# Shaping a nanobody against methylmalonyl-CoA mutase

Our target is a bacterial methylmalonyl-CoA mutase, or possibly one domain of it.

Target sequence: MGKDRRKEKMKVLMARFSLDGHDRGLLSIMSSFRDAGIEVVYIYFSDPKELAKVAEEEDADVIGLTSSMGQHLYIASTLLKVLNERRINAPVIIGGVIPTRDVPELLDMGIKKVFGPGSAPRDAVDFIYGLSI

The site is a mostly helical surface, and we approach it with a nanobody.

Starting sequence: EVQLLESGGGEVQPGGSLRLSCAASGFTFSSSPLSWYRQAPGKQREWVSVILTGGLTLYAESVKGRFTISRDNAKNTLYLQMSSLRAEDTAVYYCAKNERGNVFKPAYWGQGTLVTVKP

The two are predicted to dock like this:
Amino acid sequence: MGKDRRKEKMKVLMARFSLDGHDRGLLSIMSSFRDAGIEVVYIYFSDPKELAKVAEEEDADVIGLTSSMGQHLYIASTLLKVLNERRINAPVIIGGVIPTRDVPELLDMGIKKVFGPGSAPRDAVDFIYGLSI
Amino acid sequence: EVQLLESGGGEVQPGGSLRLSCAASGFTFSSSPLSWYRQAPGKQREWVSVILTGGLTLYAESVKGRFTISRDNAKNTLYLQMSSLRAEDTAVYYCAKNERGNVFKPAYWGQGTLVTVKP
Repeated sequence: MGKDRRKEKMKVLMARFSLDGHDRGLLSIMSSFRDAGIEVVYIYFSDPKELAKVAEEEDADVIGLTSSMGQHLYIASTLLKVLNERRINAPVIIGGVIPTRDVPELLDMGIKKVFGPGSAPRDAVDFIYGLSI
Repeated sequence: EVQLLESGGGEVQPGGSLRLSCAASGFTFSSSPLSWYRQAPGKQREWVSVILTGGLTLYAESVKGRFTISRDNAKNTLYLQMSSLRAEDTAVYYCAKNERGNVFKPAYWGQGTLVTVKP
């Protein structure tokens, strides 16, 4: 896609699994993204295939997942598989309550960065702008 | 040099079991995600299963509950234990080494071993 042509802002697709009841930290992250000049598209999803389709339609530069329900390994693996099949190259990051033992597995799968509960929103902002440079 | 050699294919009755092996060399076996793919005649190669470096196993929905991926780091060997086999499982099965950080895009492939499920 022509992501570099005429594009003035990074666009992040922030996605929350629809069965997850926790979103307070997500609102803080999205506010920080917007304050930093990042365009944010926010959706709920139940099927990672739907998320991949939205990422393509929105021409997202980054896909951000949030999870607090322990479904993160399933969601990440299924999404990354579908992105590969559709040849979508947008990096995927994930934040939320992620067990430390799962971080190496997520990185193996292809998640580019994991932000645990102690991560500051600025850390995610800095990571996103590092990708564009 | 990365080398992957599958074995254990053969003919089996519906409902039967078969264990595939993949002997690996040329890389640090325990530090690589490893996977099985299969290709039925006239069809595209499809992902079957992967084992990640931390031991997490993932399966295609079509084989979940029937196939088990495992590995023996002492023998540098990846396994696929297949049970409750169906005609639809007939395919050439490939062992694959994934790139770290891209588990669904294998970097290296074996030559394959044929599994045939016949009445």

On the target, L73, Y74, L80 and M109 offer hydrophobic surface, while S77, K81, N84, E105 and D108 offer polar and charged groups. Numbering is sequential along each chain, with no antibody scheme. Every structure and outcome here is a computed prediction, untested by experiment.

## 1. L58T/F104Y

We begin with binder L58, which grazes target S77 and M109, and binder F104, which rests against target S77, L80, K81 and N84. The edits are predicted to weaken binding greatly, and we drop them. No reliable pose emerges, so contacts cannot tell us why.

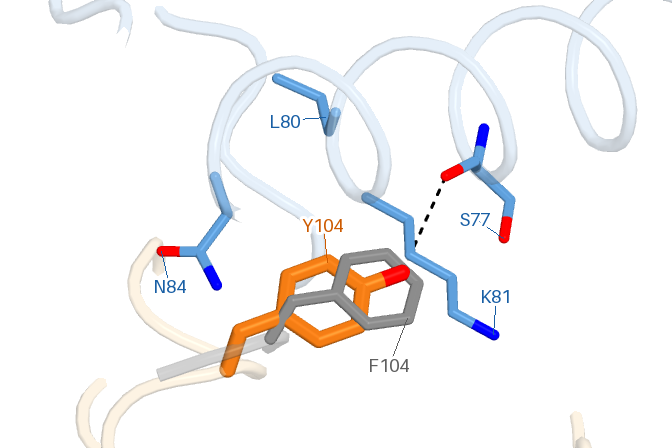
F104Y near target S77, L80, K81 and N84, with the old side chain gray, the new one orange and target residues blue. Each close-up shows one of several predicted models, with close polar atoms joined by dashes; the text counts only contacts that most of the models share.

## 2. L56V/V103W

Binder L56 lies against target L73 and E105, and binder V103 against target M109. This mutant is expected to be a far weaker binder than the start, which we retain. Its placement is uncertain, though tryptophan may be too bulky here.

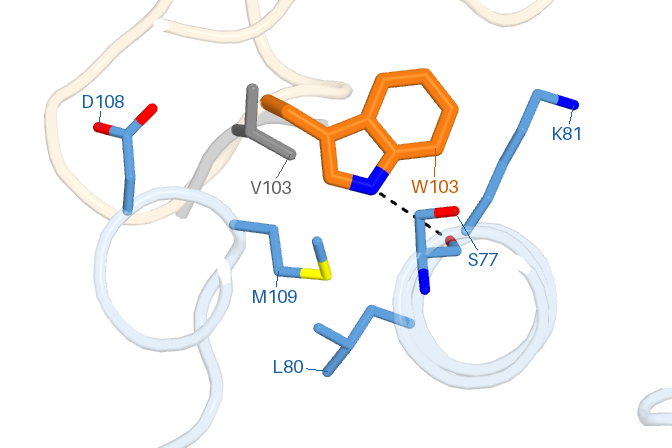
V103W near target S77, L80 and M109.

## 3. T53S/V103M

Binder T53 hydrogen-bonds to target D108, while binder V103 touches target M109. Together, the edits are predicted to strengthen binding, making this the best design so far.

Serine largely releases target D108, but methionine reaches target S77, L80 and M109 and forms a backbone hydrogen bond with M109. Target K81 gains a salt bridge with binder E61 and a hydrogen bond with binder Y59's backbone, although binder L56 and F104 lose some contacts. A longer, flexible side chain plausibly fills the hydrophobic patch better, but either edit could contribute.

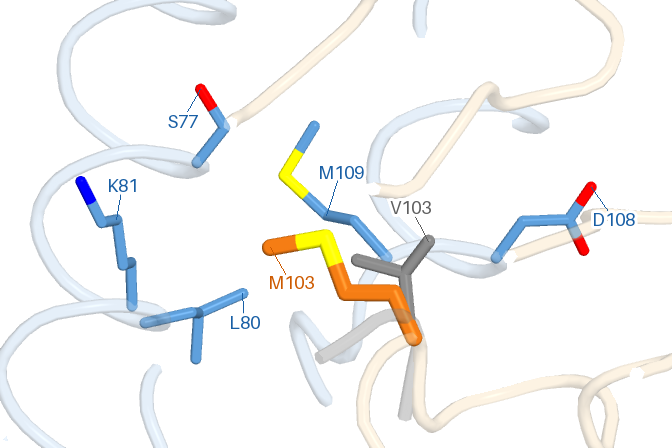
V103M near target S77, L80 and M109.

## 4. Y59V/N102D

Binder Y59 holds target K81 through its backbone, and binder N102 now only brushes target D108 and M109. Predicted binding is about unchanged, so neither edit is kept. Valine preserves the bond, probably because it needs no particular side chain, and aspartate makes a backbone bond with target D108 without evident benefit.

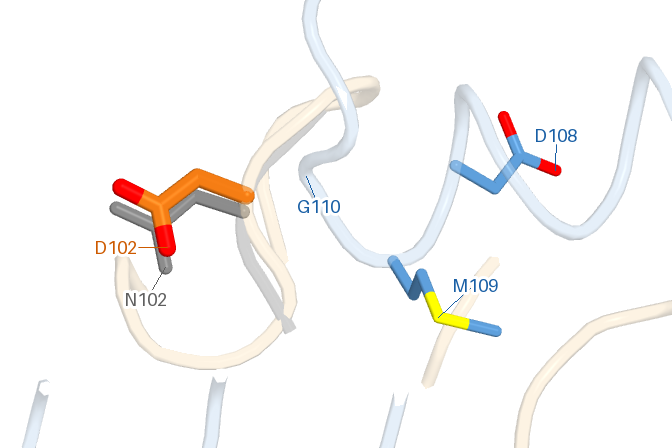
N102D near target D108, M109 and G110.

## 5. L52F/Y59L

Binder L52 sits against target E105 and M109, and binder Y59 bonds to target K81. We expect a much weaker binder than the best design so far, and discard the pair. Phenylalanine adds contact with target S77, but binder L56 shifts from S77 to target Y74, and position 59 loses its bond. The ring may be displacing its neighbours.

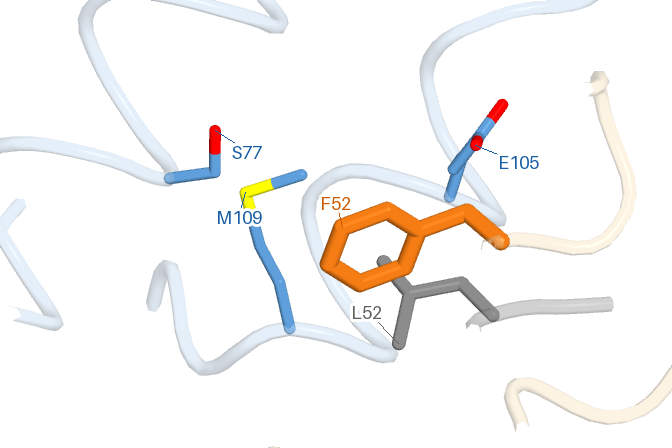
L52F near target S77, E105 and M109.

## 6. G55N/M103F

Binder G55 skims target E105, while binder M103 spans target S77, L80 and M109. These edits are predicted to weaken binding sharply and are dropped. Without a dependable pose, we can only suspect that the CDR2 turn needs glycine's flexibility, or that a rigid ring fits poorly at 103.

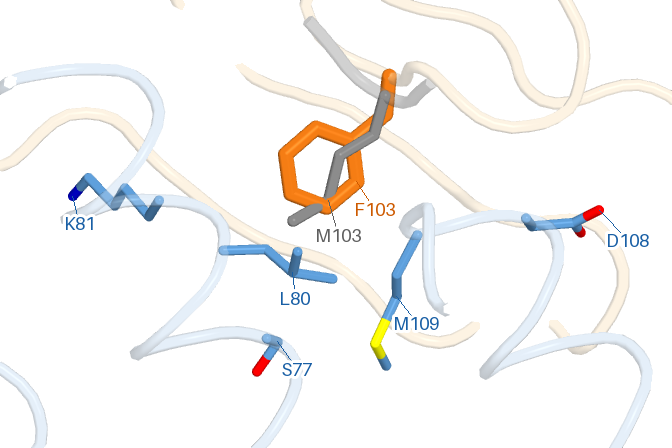
M103F near target S77, L80 and M109.

## 7. G54K/Y59K

Both binder residues hydrogen-bond through their backbones, G54 to target E105 and Y59 to target K81. The mutant is expected to be a weaker binder, so we leave it. Both bonds survive, and the lysine at 54 adds one to target R101's backbone. The contacts don't explain the loss.

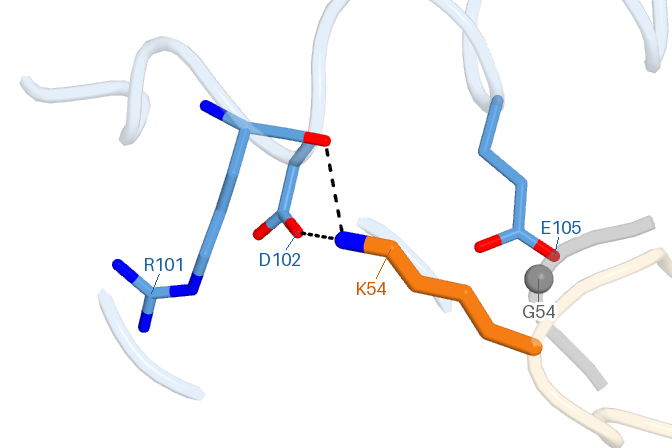
G54K near target R101, D102 and E105.

## 8. P33M/L56I

Binder P33 scarcely reaches target D108. Binder L56 touches target L73 and S77, with a backbone bond to target E105. This pair is predicted to strengthen binding and joins the best design so far.

Methionine now rests on target D108, isoleucine covers target L73 and Y74 while giving up the backbone bond, and binder L58 meets target K81. Better packing is a likely reason, though we cannot divide the credit.

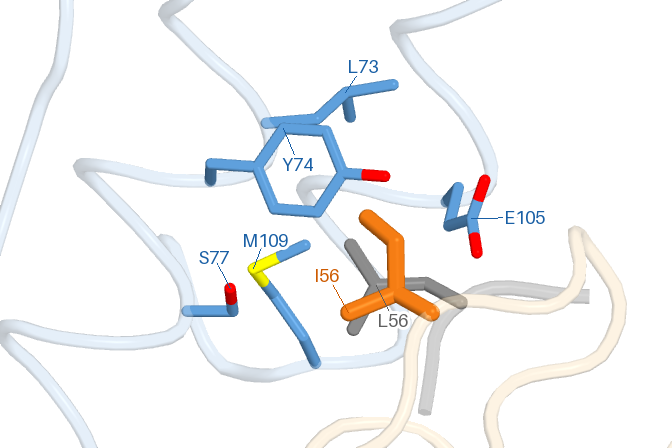
L56I near target L73, Y74, S77 and E105.

## 9. G55S/G101I

Binder G55 lightly touches target E105, and binder G101 pairs backbone to backbone with target D108. A far weaker binder is expected, so both glycines stay. The model finds no convincing placement; perhaps one or both loops need a shape that glycine adopts more easily.

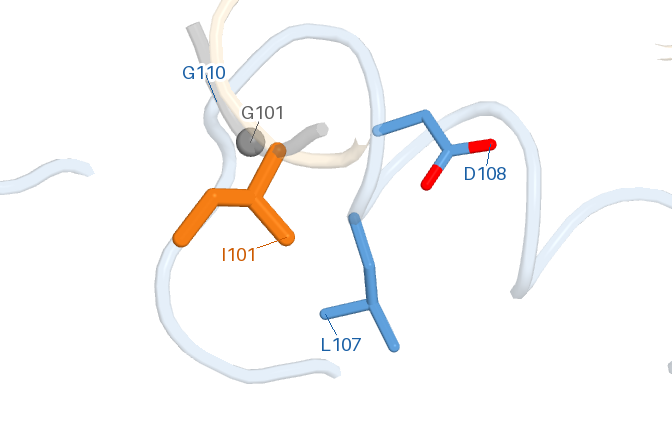
G101I near target L107, D108 and G110.

## 10. N98P/P106A

Neither of these binder CDR3 residues has lasting contact with the target. The edits are predicted to strengthen binding, and we carry both forward.

The new residues make no lasting contact either, but binder S53 gains a backbone bond to target E105, and binder F104 settles against target L80. Proline restricts the backbone, so relocating it may help the loop present its contacting residues.

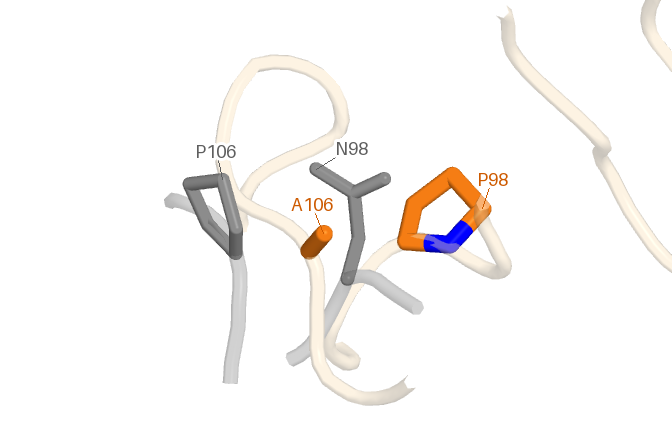
N98P and P106A, with no target residue close enough to be drawn.

## 11. G54K/L58S

Binder G54 now just grazes target E105, while binder L58 leans on target S77 and K81. This mutant is expected to be a weaker binder than the best design so far and is set aside. Lysine forms a salt bridge with target D102, but serine hardly reaches target K81. Lost packing, or the loss of glycine, may outweigh the new charge pair.

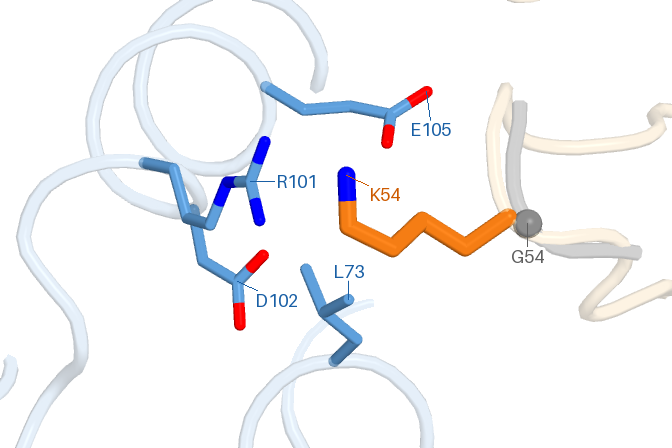
G54K near target R101, D102 and E105.

## 12. L52M/F104V

Binder L52 has only glancing contact with target L73, S77, E105 and M109, whereas binder F104 covers target L80, K81 and N84. The edits are predicted to weaken binding severely and are not kept.

Methionine meets target E105 and M109, but valine retains only target N84. Binder S53, Y59 and E61 also lose their polar links to the target. Valine may be too small to replace the ring, though its effect isn't isolated.

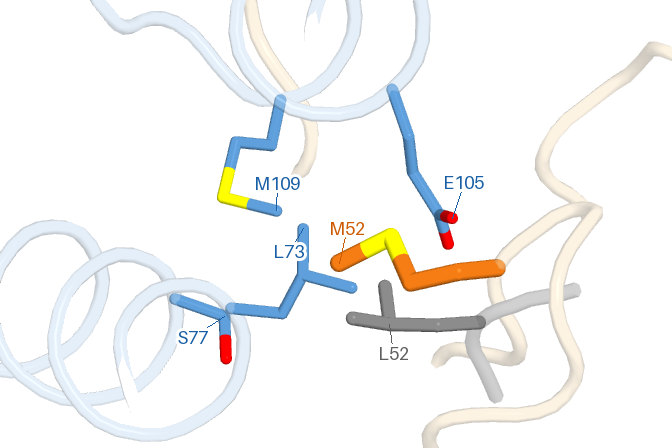
L52M near target L73, S77, E105 and M109.

## 13. M103L/K105T

Binder M103 lies across target S77, L80 and M109, and binder K105 has no persistent target partner. Predicted binding stays about level, so we keep the existing design. Leucine holds the packing and backbone bond at target M109 but gives up target S77 and L80, suggesting that methionine's full reach is not essential.

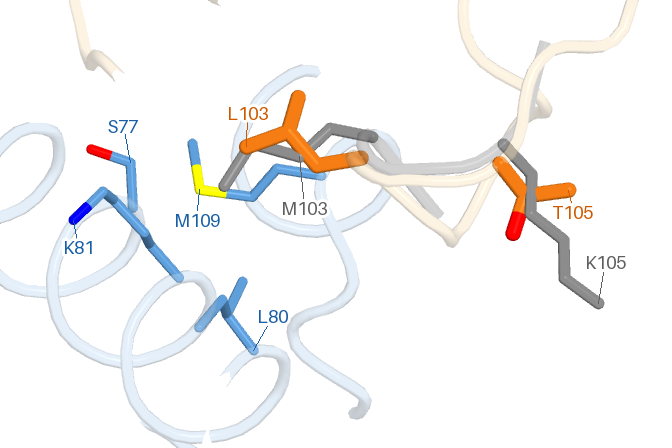
M103L and K105T with target S77, L80, K81 and M109.

## 14. M103V/F104W

Between them, binder M103 and F104 cover target S77, L80, K81, N84 and M109. We expect a much weaker binder and keep neither edit. Valine touches only target M109, and although tryptophan retains phenylalanine's partners, binder E61 loses its salt bridge with target K81. A shorter side chain beside a larger ring may seat the nanobody differently.

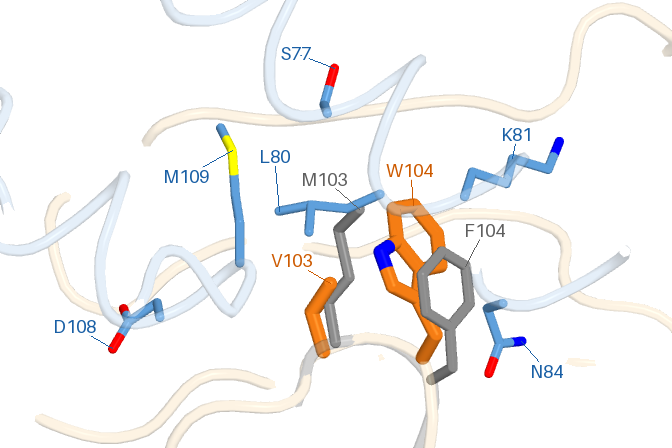
M103V and F104W near target L80, K81, N84 and M109.

## 15. M33T/F104Y

Binder M33 now contacts target E105, D108 and M109, and binder F104 contacts target L80, K81 and N84. The pair is predicted to weaken binding greatly and is dropped. Threonine trades packing for a hydrogen bond to target D108, and tyrosine loses target L80. Both edits add a hydroxyl where nonpolar contact may be worth more.

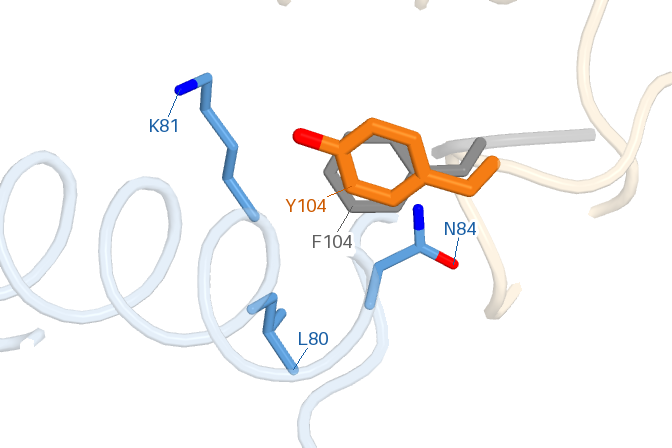
F104Y near target L80, K81 and N84.

## What this target wants

The best design overall is mutant 10, carrying P33M/T53S/L56I/N98P/V103M/P106A. It is expected to be a far stronger binder than the start, and its interface is confidently modelled.

Final sequence: EVQLLESGGGEVQPGGSLRLSCAASGFTFSSSMLSWYRQAPGKQREWVSVILSGGITLYAESVKGRFTISRDNAKNTLYLQMSSLRAEDTAVYYCAKPERGNMFKAAYWGQGTLVTVKP

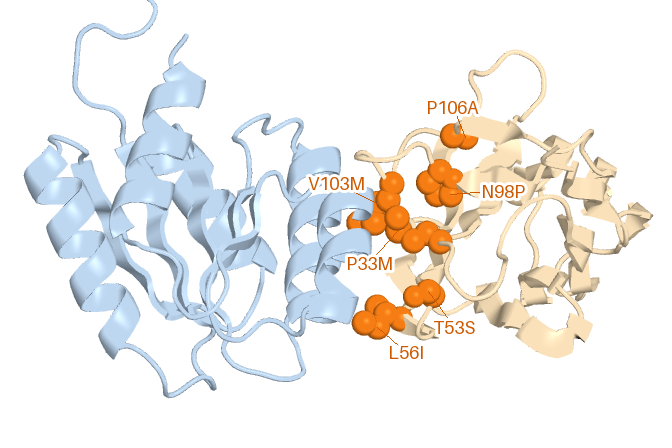
The final complex, with the target pale blue, the binder pale orange and side chains that differ from the start as orange spheres.

The predictions favor hydrophobic side chains of well-matched size. Binder position 103 suits methionine, or apparently leucine, against target M109. Position 104 suits phenylalanine against target L80, K81 and N84; every mutant replacing it fares far worse, although each carries a second edit. Around these, binder M33 covers target E105, D108 and M109, binder I56 covers target L73 and Y74, and binder L58 covers target S77 and K81.

Polar contacts complete the modelled interface. Target D108 pairs with the backbones of binder G101 and N102 and forms a salt bridge with binder R100. Target E105 hydrogen-bonds to binder S53. Target K81 rests against binder W47 and bonds to binder E61 and Y59's backbone.

Finally, the predictions favor keeping the binder's glycines at 54, 55 and 101, and pairing proline at 98 with alanine at 106. With the caution that all edits come in pairs, they argue against aromatic rings at 52 or 103, and against trading the packing at 33 or 58 for small polar side chains.